Interviewer: Methionine stands out at this site, where it occurs in two adjacent pairs. The target is an Ltp family lipoprotein from Lysinibacillus, possibly a single domain of it: MENAPREHKLALQKAEQYAEMMSMSKAGIYDQLISEHGEKFPTDAAQFAIDNIVFDWKANALAKAEQYAEMMSMSNQAIYEQLISQHGEKFTAEEAQYAIDNLK

The starting design is an 85-residue minibinder: MVSEREEKYFEFLLVNFRKAFKLFEGRPVRIHFLIEDGDSVEEYEIEASNEEEFREKARELARELAGLNLSENALLHITAYRVVR

Folding the sequences together gives this model.
Amino acid sequence: MENAPREHKLALQKAEQYAEMMSMSKAGIYDQLISEHGEKFPTDAAQFAIDNIVFDWKANALAKAEQYAEMMSMSNQAIYEQLISQHGEKFTAEEAQYAIDNLK
Amino acid sequence: MVSEREEKYFEFLLVNFRKAFKLFEGRPVRIHFLIEDGDSVEEYEIEASNEEEFREKARELARELAGLNLSENALLHITAYRVVR
């Protein structure tokens, strides 16, 4: 970490902000970091960020699931599909299942 | 009077804008809203430099979304981008 290039460190810091403030998945954050419409980090910096970030991804999946359940009145199956969709949140199946199992 | 569906869409858009606006430190935000309904994929976009501008555009979009004939299995995806010039 202390020897990583400046861009790598910045990408990691930004990834942590997305995870904390937007409740994003790891894969979704990668896309945000490299996006032409987003942060525009080089792919090696974005890869470094997701390889080194430590975060509670299951908690983020649950937070998103709670938002969908509360605000959009979606069924558990629909929420699960939202969470894993490659057009959407991009959580892993394990993370999405954890979220569904812990909805109130 | 606005419909319950319109209000839900409006609040969903607004909550996500507020989070992104804070994350991007008050810089302009672009919200992408994507609806996946069966084989259909519809994409919408709002770009705003502040909450007042966003609220106006989000109300218009929410009204449009409330008028859509979506199935019960429609998926609603939202993403926020920092506007980069």
């Amino acid at each position: 970490m202390e020897n990583a290039p400046r861009e790598h460190k910045l990408a990691l810091q930004k990834a942590e902000q997305y995870a904390e403030m937007m409740s994003m998945s790891k894969a979704g954050i990668y896309d945000q970091l490299i996006s032409e419409h987003g942060e525009k980090f080089p792919t090696d910096a974005a890869q470094f960020a997701i390889d080194n970030i430590v975060f509670d991804w299951k908690a983020n999946a649950l937070a998103k699931a709670e938002q969908y359940a509360e605000m959009m009145s979606m069924s558990n199956q629909a929420i699960y599909e939202q969470l894993i969709s490659q057009h959407g949140e991009k959580f892993t199946a394990e993370e999405a299942q954890y979220a569904i199992d812990n909805l109130k | 009077m606005v419909s319950e569906r319109e209000e839900k869409y409006f609040e969903f858009l607004l909550v996500n804008f507020r989070k992104a606006f804070k994350l991007f430190e008050g810089r302009p935000v672009r919200i992408h809203f994507l609806i996946e309904d069966g084989d259909s994929v519809e994409e919408y976009e709002i770009e705003a430099s502040n909450e007042e501008e966003f609220r106006e555009k989000a109300r218009e979009l929410a009204r449009e979304l409330a008028g859509l004939n979506l199935s019960e299995n429609a998926l609603l995806h939202i993403t926020a981008y920092r506007v980069v010039r």

How are its mutants judged?

Designer: Each is compared with the working design, the best so far. Structures and outcomes alike come from computed predictions of the interface, not from measurements.

Interviewer: True or false: with Lys8Arg, the binder holds the target less well than at the start.

Designer: False; predicted binding is about the same. On the binder's first helix, either positively charged side chain hydrogen-bonds to target Ser73. Lysine stays.

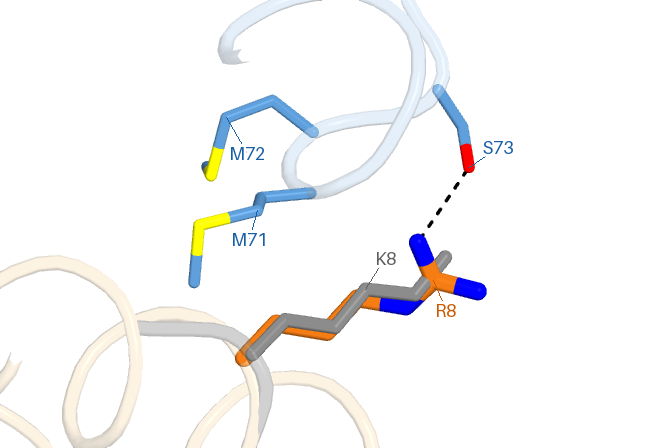
Lys8Arg beside target Met71, Met72 and Ser73, with the old side chain gray, the new one orange and target residues blue. Here and below, any dashes link polar atoms that lie close in one sampled model; the discussion ignores those that don't recur across predictions.

Interviewer: Would Glu11Leu with Ala20Glu be worth keeping?

Designer: Not especially; modelled binding barely changes. On the first helix, Leu11 rests against target Met71, which glutamate only grazes, and Glu20 keeps alanine's contact with target Met22. The pose shifts, however, and binder Tyr9, Phe12 and Lys19 lose contacts, perhaps cancelling any gain.

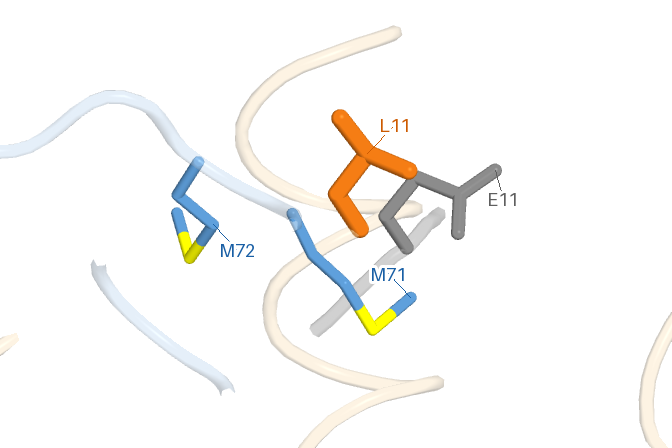
Glu11Leu near target Met71 and Met72, with the old binder laid onto the new pose.

Interviewer: What affinity change is expected for Leu75Val?

Designer: A predicted increase, making this the working design. On the third strand, leucine lies against target Glu81 and Gln82, whereas the shorter valine only brushes Gln82. Elsewhere, binder His32 and Ala80 meet target His37, while some hydrophobic contacts disappear. These exchanges don't clearly explain the gain.

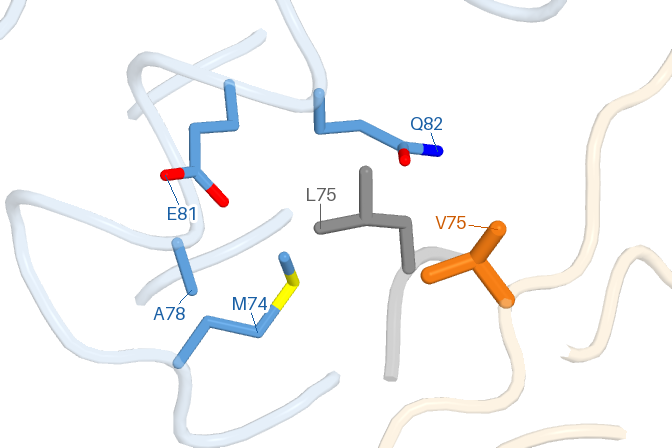
Leu75Val among target Met74, Ala78, Glu81 and Gln82.

Interviewer: Would Leu23Ala with His77Tyr strengthen the grip?

Designer: No, the predicted grip weakens, so both are dropped. On the first helix, Ala23 still touches target Met21 and Met22 but lacks leucine's reach to Gln17 and Tyr18. On the third strand, Tyr77 loses histidine's hydrogen bonds to target Gln82 and the His87 backbone. Either loss could be responsible.

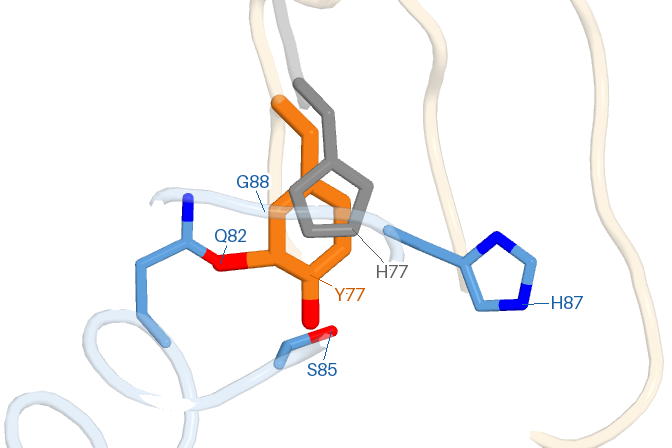
His77Tyr beside target Gln82, Ser85, His87 and Gly88.

Interviewer: True or false: Lys8Arg weakens binding now that the binder carries Val75.

Designer: False; it is predicted to bind about as well. Arginine keeps lysine's contact with target Met72 but gives up a hydrogen bond to its backbone, apparently at little cost. The working design stands.

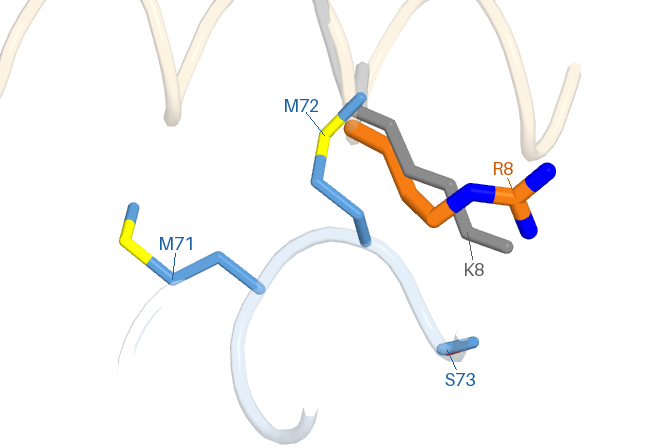
Lys8Arg next to target Met71, Met72 and Ser73.

Interviewer: If Lys8Arg comes with Ser49Ala, is the pair worth adopting?

Designer: Not really; computed binding hardly moves. Arg8 again leans on target Met72, and position 49 sits in a binder loop with no steady target contact before or after. New contacts from the first strand to target His37 and His87 bring no evident benefit.

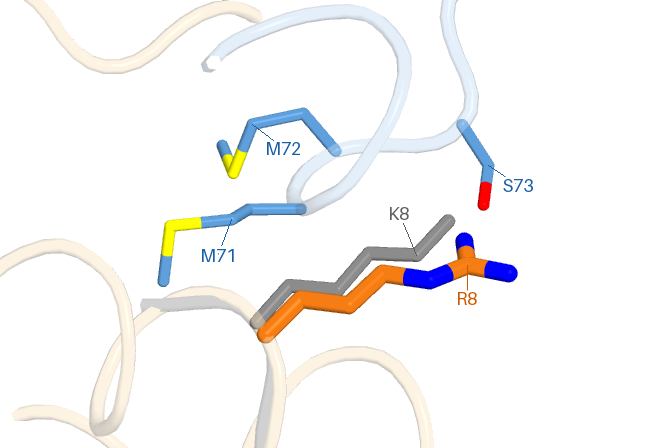
Lys8Arg with target Met71, Met72 and Ser73.

Interviewer: How is affinity expected to change with His32Phe and Ala80Arg?

Designer: It rises in the prediction, and both enter the working design. On the first strand, Phe32 takes over histidine's contact with target His37. On the third, Ala80 touches only that same residue, but Arg80 also reaches target Gln32, forms a salt bridge with Asp31 and hydrogen-bonds to Ser35. A long, positive side chain plausibly suits this polar, acidic patch, though neither mutation is tested alone.

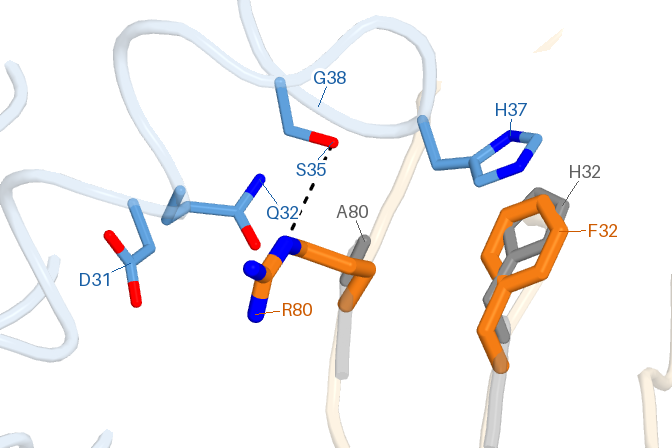
Ala80Arg and His32Phe by target Asp31, Gln32, Ser35 and His37.

Interviewer: Would Tyr9Glu with Ala20Glu tighten the hold?

Designer: No, predicted binding is far weaker, and neither is kept. Beforehand, binder Tyr9 rests on target Met72 and Ala20 skims target Met22. The mutant cannot be placed reliably, so its contacts are unknown. Charges may fit poorly against these methionines. Since Ala20Glu is tolerated in an earlier pairing, suspicion leans toward Tyr9Glu, without proof.

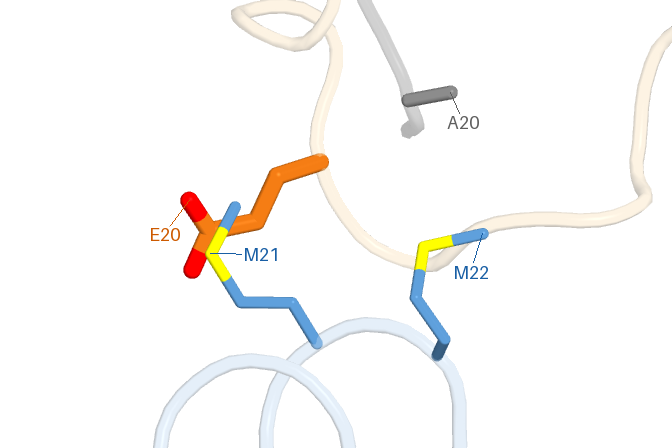
Ala20Glu near target Met21 and Met22, with the mutant laid onto the earlier design's pose.

Interviewer: True or false: Glu11Met with Phe32Pro binds less well than the working design.

Designer: True, far less well in the prediction, so both are discarded. Met11 loses glutamate's faint touch on target Met71, and Pro32 loses the ring's contact with target His37. Proline lacks a backbone amide hydrogen and may distort the strand, but its share of the damage isn't isolated.

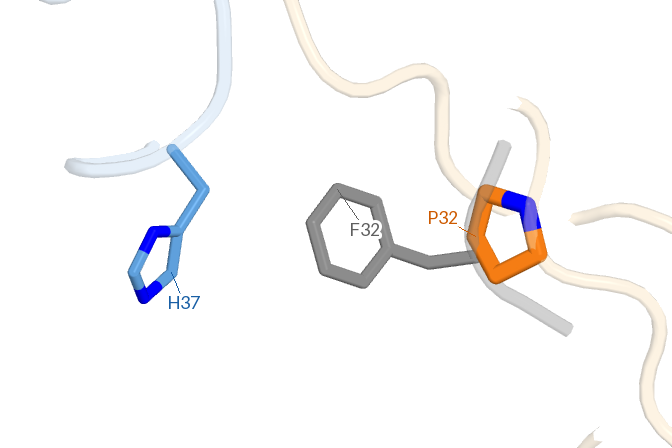
Phe32Pro beside target His37.

Interviewer: Would Thr79Tyr with Arg80Thr be worth carrying forward?

Designer: No, modelled binding falls sharply. On the third strand, Thr79 grazes target Gln32 and His87, and tyrosine grazes only Gln32. Thr80 retains target His37 but loses Asp31, Gln32 and Ser35. That retreat seems the likelier cause, although the bulky tyrosine may contribute.

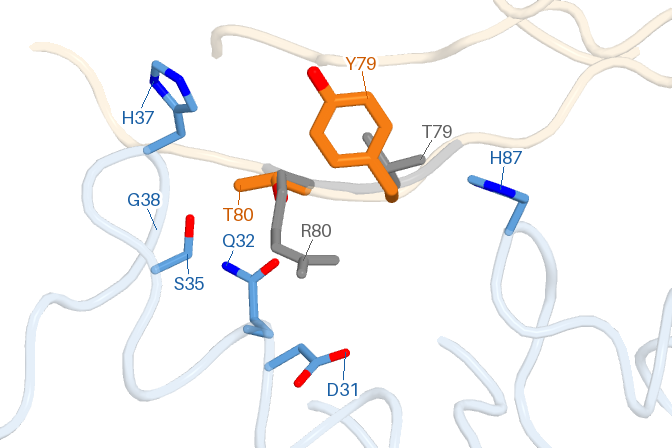
Arg80Thr and Thr79Tyr with target Asp31, Gln32, Ser35, His37 and His87.

Interviewer: What is the expected affinity change for Glu36Ala?

Designer: None to speak of is predicted. This first-strand glutamate only skirts target Ser85 and His87, and alanine makes no lasting contact, so there is probably little to lose. Glutamate remains.

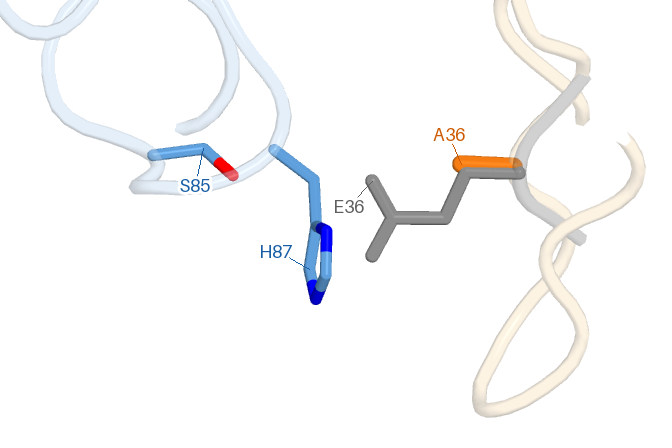
Glu36Ala near target Ser85 and His87.

Interviewer: Would Val75Lys strengthen the binder's grip?

Designer: Yes, predicted binding strengthens, and Lys75 joins the working design. Valine by now sits against target Met74 and Gln82. Lysine lies along target Glu81 and Gln82 and forms a salt bridge with Glu81, while binder Leu76 regains a backbone hydrogen bond to Gln82. The original leucine reaches the same pair, which suggests that charge adds something reach alone cannot.

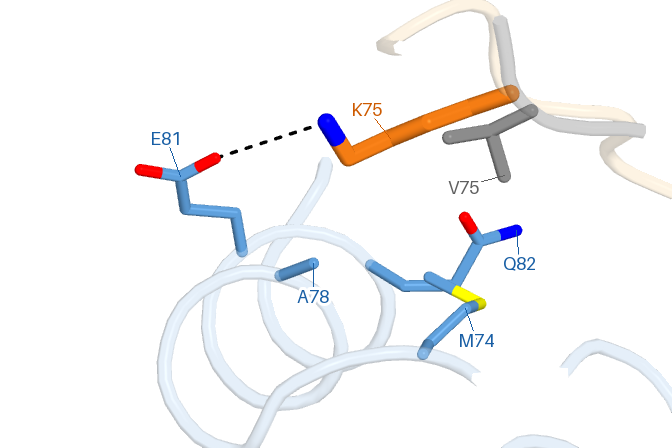
Val75Lys among target Met74, Ala78, Glu81 and Gln82.

Interviewer: True or false: Phe12Val loosens the hold on the target.

Designer: True, computed binding is weaker, so phenylalanine stays. From the first helix, its ring spans target Gln67, Tyr68, Met71 and Met72, while valine reaches only Met72. Both side chains are hydrophobic, so size and shape appear to matter here.

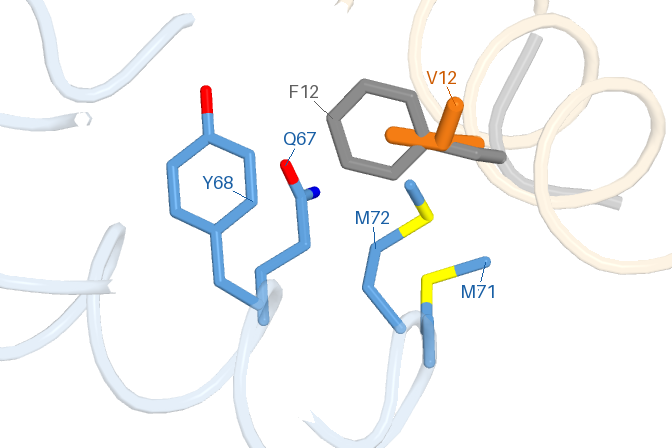
Phe12Val facing target Gln67, Tyr68, Met71 and Met72.

Interviewer: Is Phe12Trp with Arg80Leu worth adopting?

Designer: No, predicted binding declines steeply. Trp12 keeps most of phenylalanine's partners but loses target Met71. Leu80 merely brushes target Gln32, giving up arginine's contacts with Asp31, Ser35 and His37. A greasy side chain probably suits that polar patch poorly, though tryptophan could share the blame.

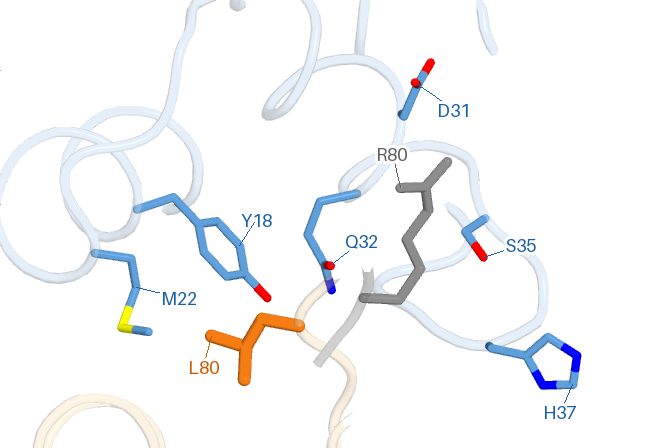
Arg80Leu with target residues including Asp31, Gln32, Ser35 and His37.

Interviewer: What should happen to affinity with Glu11Val and Ala20Met?

Designer: A decrease is predicted, and neither is retained. Val11, like glutamate, hardly touches target Met71. Met20 presses against target Met22 more fully than alanine does, while binder Leu23 loses its contact there. The larger residue may crowd its helix neighbour, but valine, which helices disfavor, could also contribute.

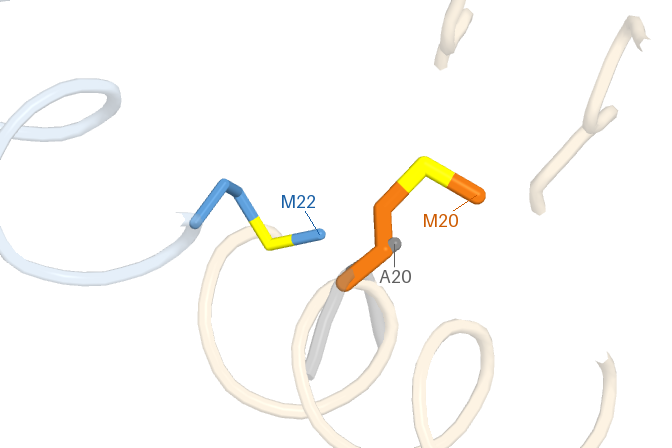
Ala20Met beside target Met22.

Interviewer: Would Leu23Met give a firmer grip?

Designer: No, modelled binding stays roughly where it is, and leucine is kept. Both side chains cover target Gln17, Tyr18, Met21 and Met22, so a similarly sized hydrophobic residue seems to serve equally well.

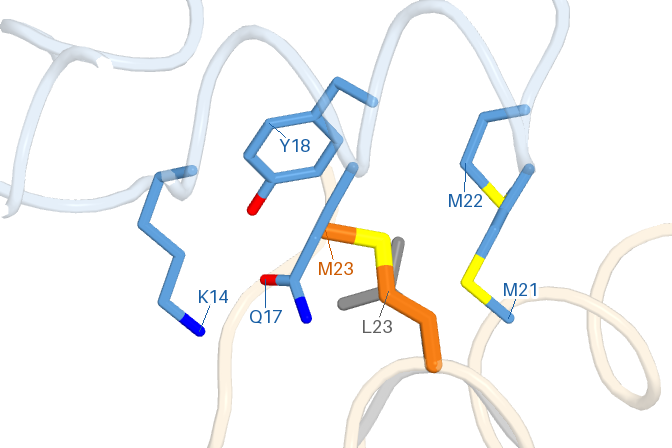
Leu23Met among target Lys14, Gln17, Tyr18, Met21 and Met22.

Interviewer: True or false: with Arg80Lys, binding falls below that of the working design.

Designer: False; predicted binding is about equal, and arginine stays. Lysine still lies against target Asp31, Gln32, Ser35 and His37, but without the salt bridge or hydrogen bond. Length and positive charge may therefore matter more than those particular bonds.

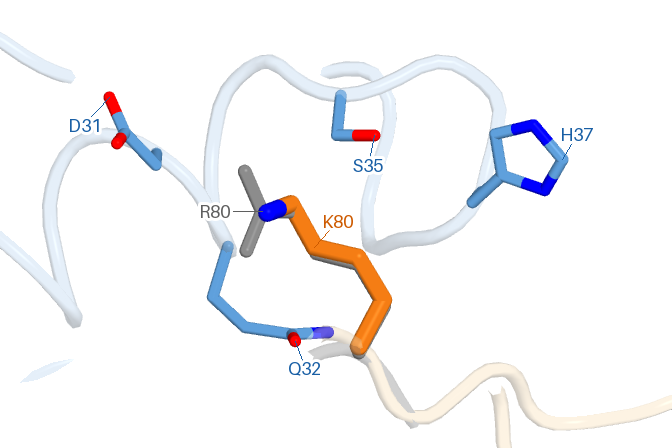
Arg80Lys by target Asp31, Gln32, Ser35 and His37.

Interviewer: Which design comes out best overall?

Designer: The one carrying His32Phe, Leu75Lys and Ala80Arg relative to the start. It is predicted to bind far better, with a confidently modelled interface. Its sequence is: MVSEREEKYFEFLLVNFRKAFKLFEGRPVRIFFLIEDGDSVEEYEIEASNEEEFREKARELARELAGLNLSENAKLHITRYRVVR

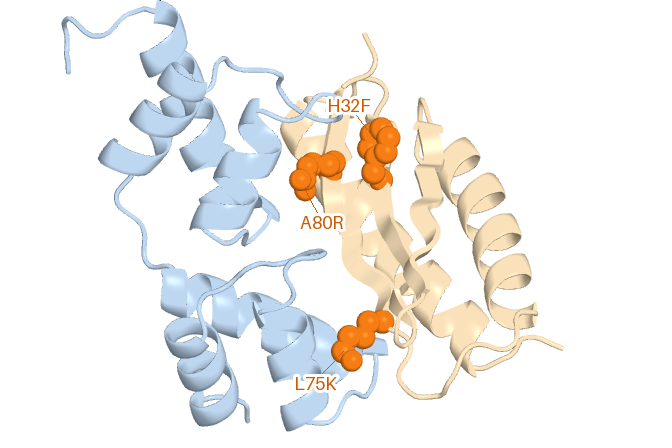
The whole final complex, with the target pale blue, the binder pale orange and side chains that differ from the start as orange spheres.

Interviewer: What does this target want from a binder?

Designer: The predictions favor a helix that covers both methionine pairs with sizeable hydrophobic side chains. At binder position 12, phenylalanine does better than valine against target Tyr68, Met71 and Met72, with binder Tyr9 alongside. At position 23, leucine or methionine fits against target Tyr18, Met21 and Met22.

On the strands, they favor long, positive side chains near the target's acids: lysine at binder position 75 facing Glu81, and arginine or lysine at 80 facing Asp31. Binder Phe32 against target His37 and binder His77 bonded to target Gln82 also belong to this interface, though their separate worth is untested. The substitutions at binder positions 8, 36 and 49 make little difference.

The predictions argue against shrinking binder Phe12. Less certainly, because the mutations come in pairs, they also argue against a short or greasy residue at 80, alanine at 23, proline in the first strand and glutamate in place of Tyr9.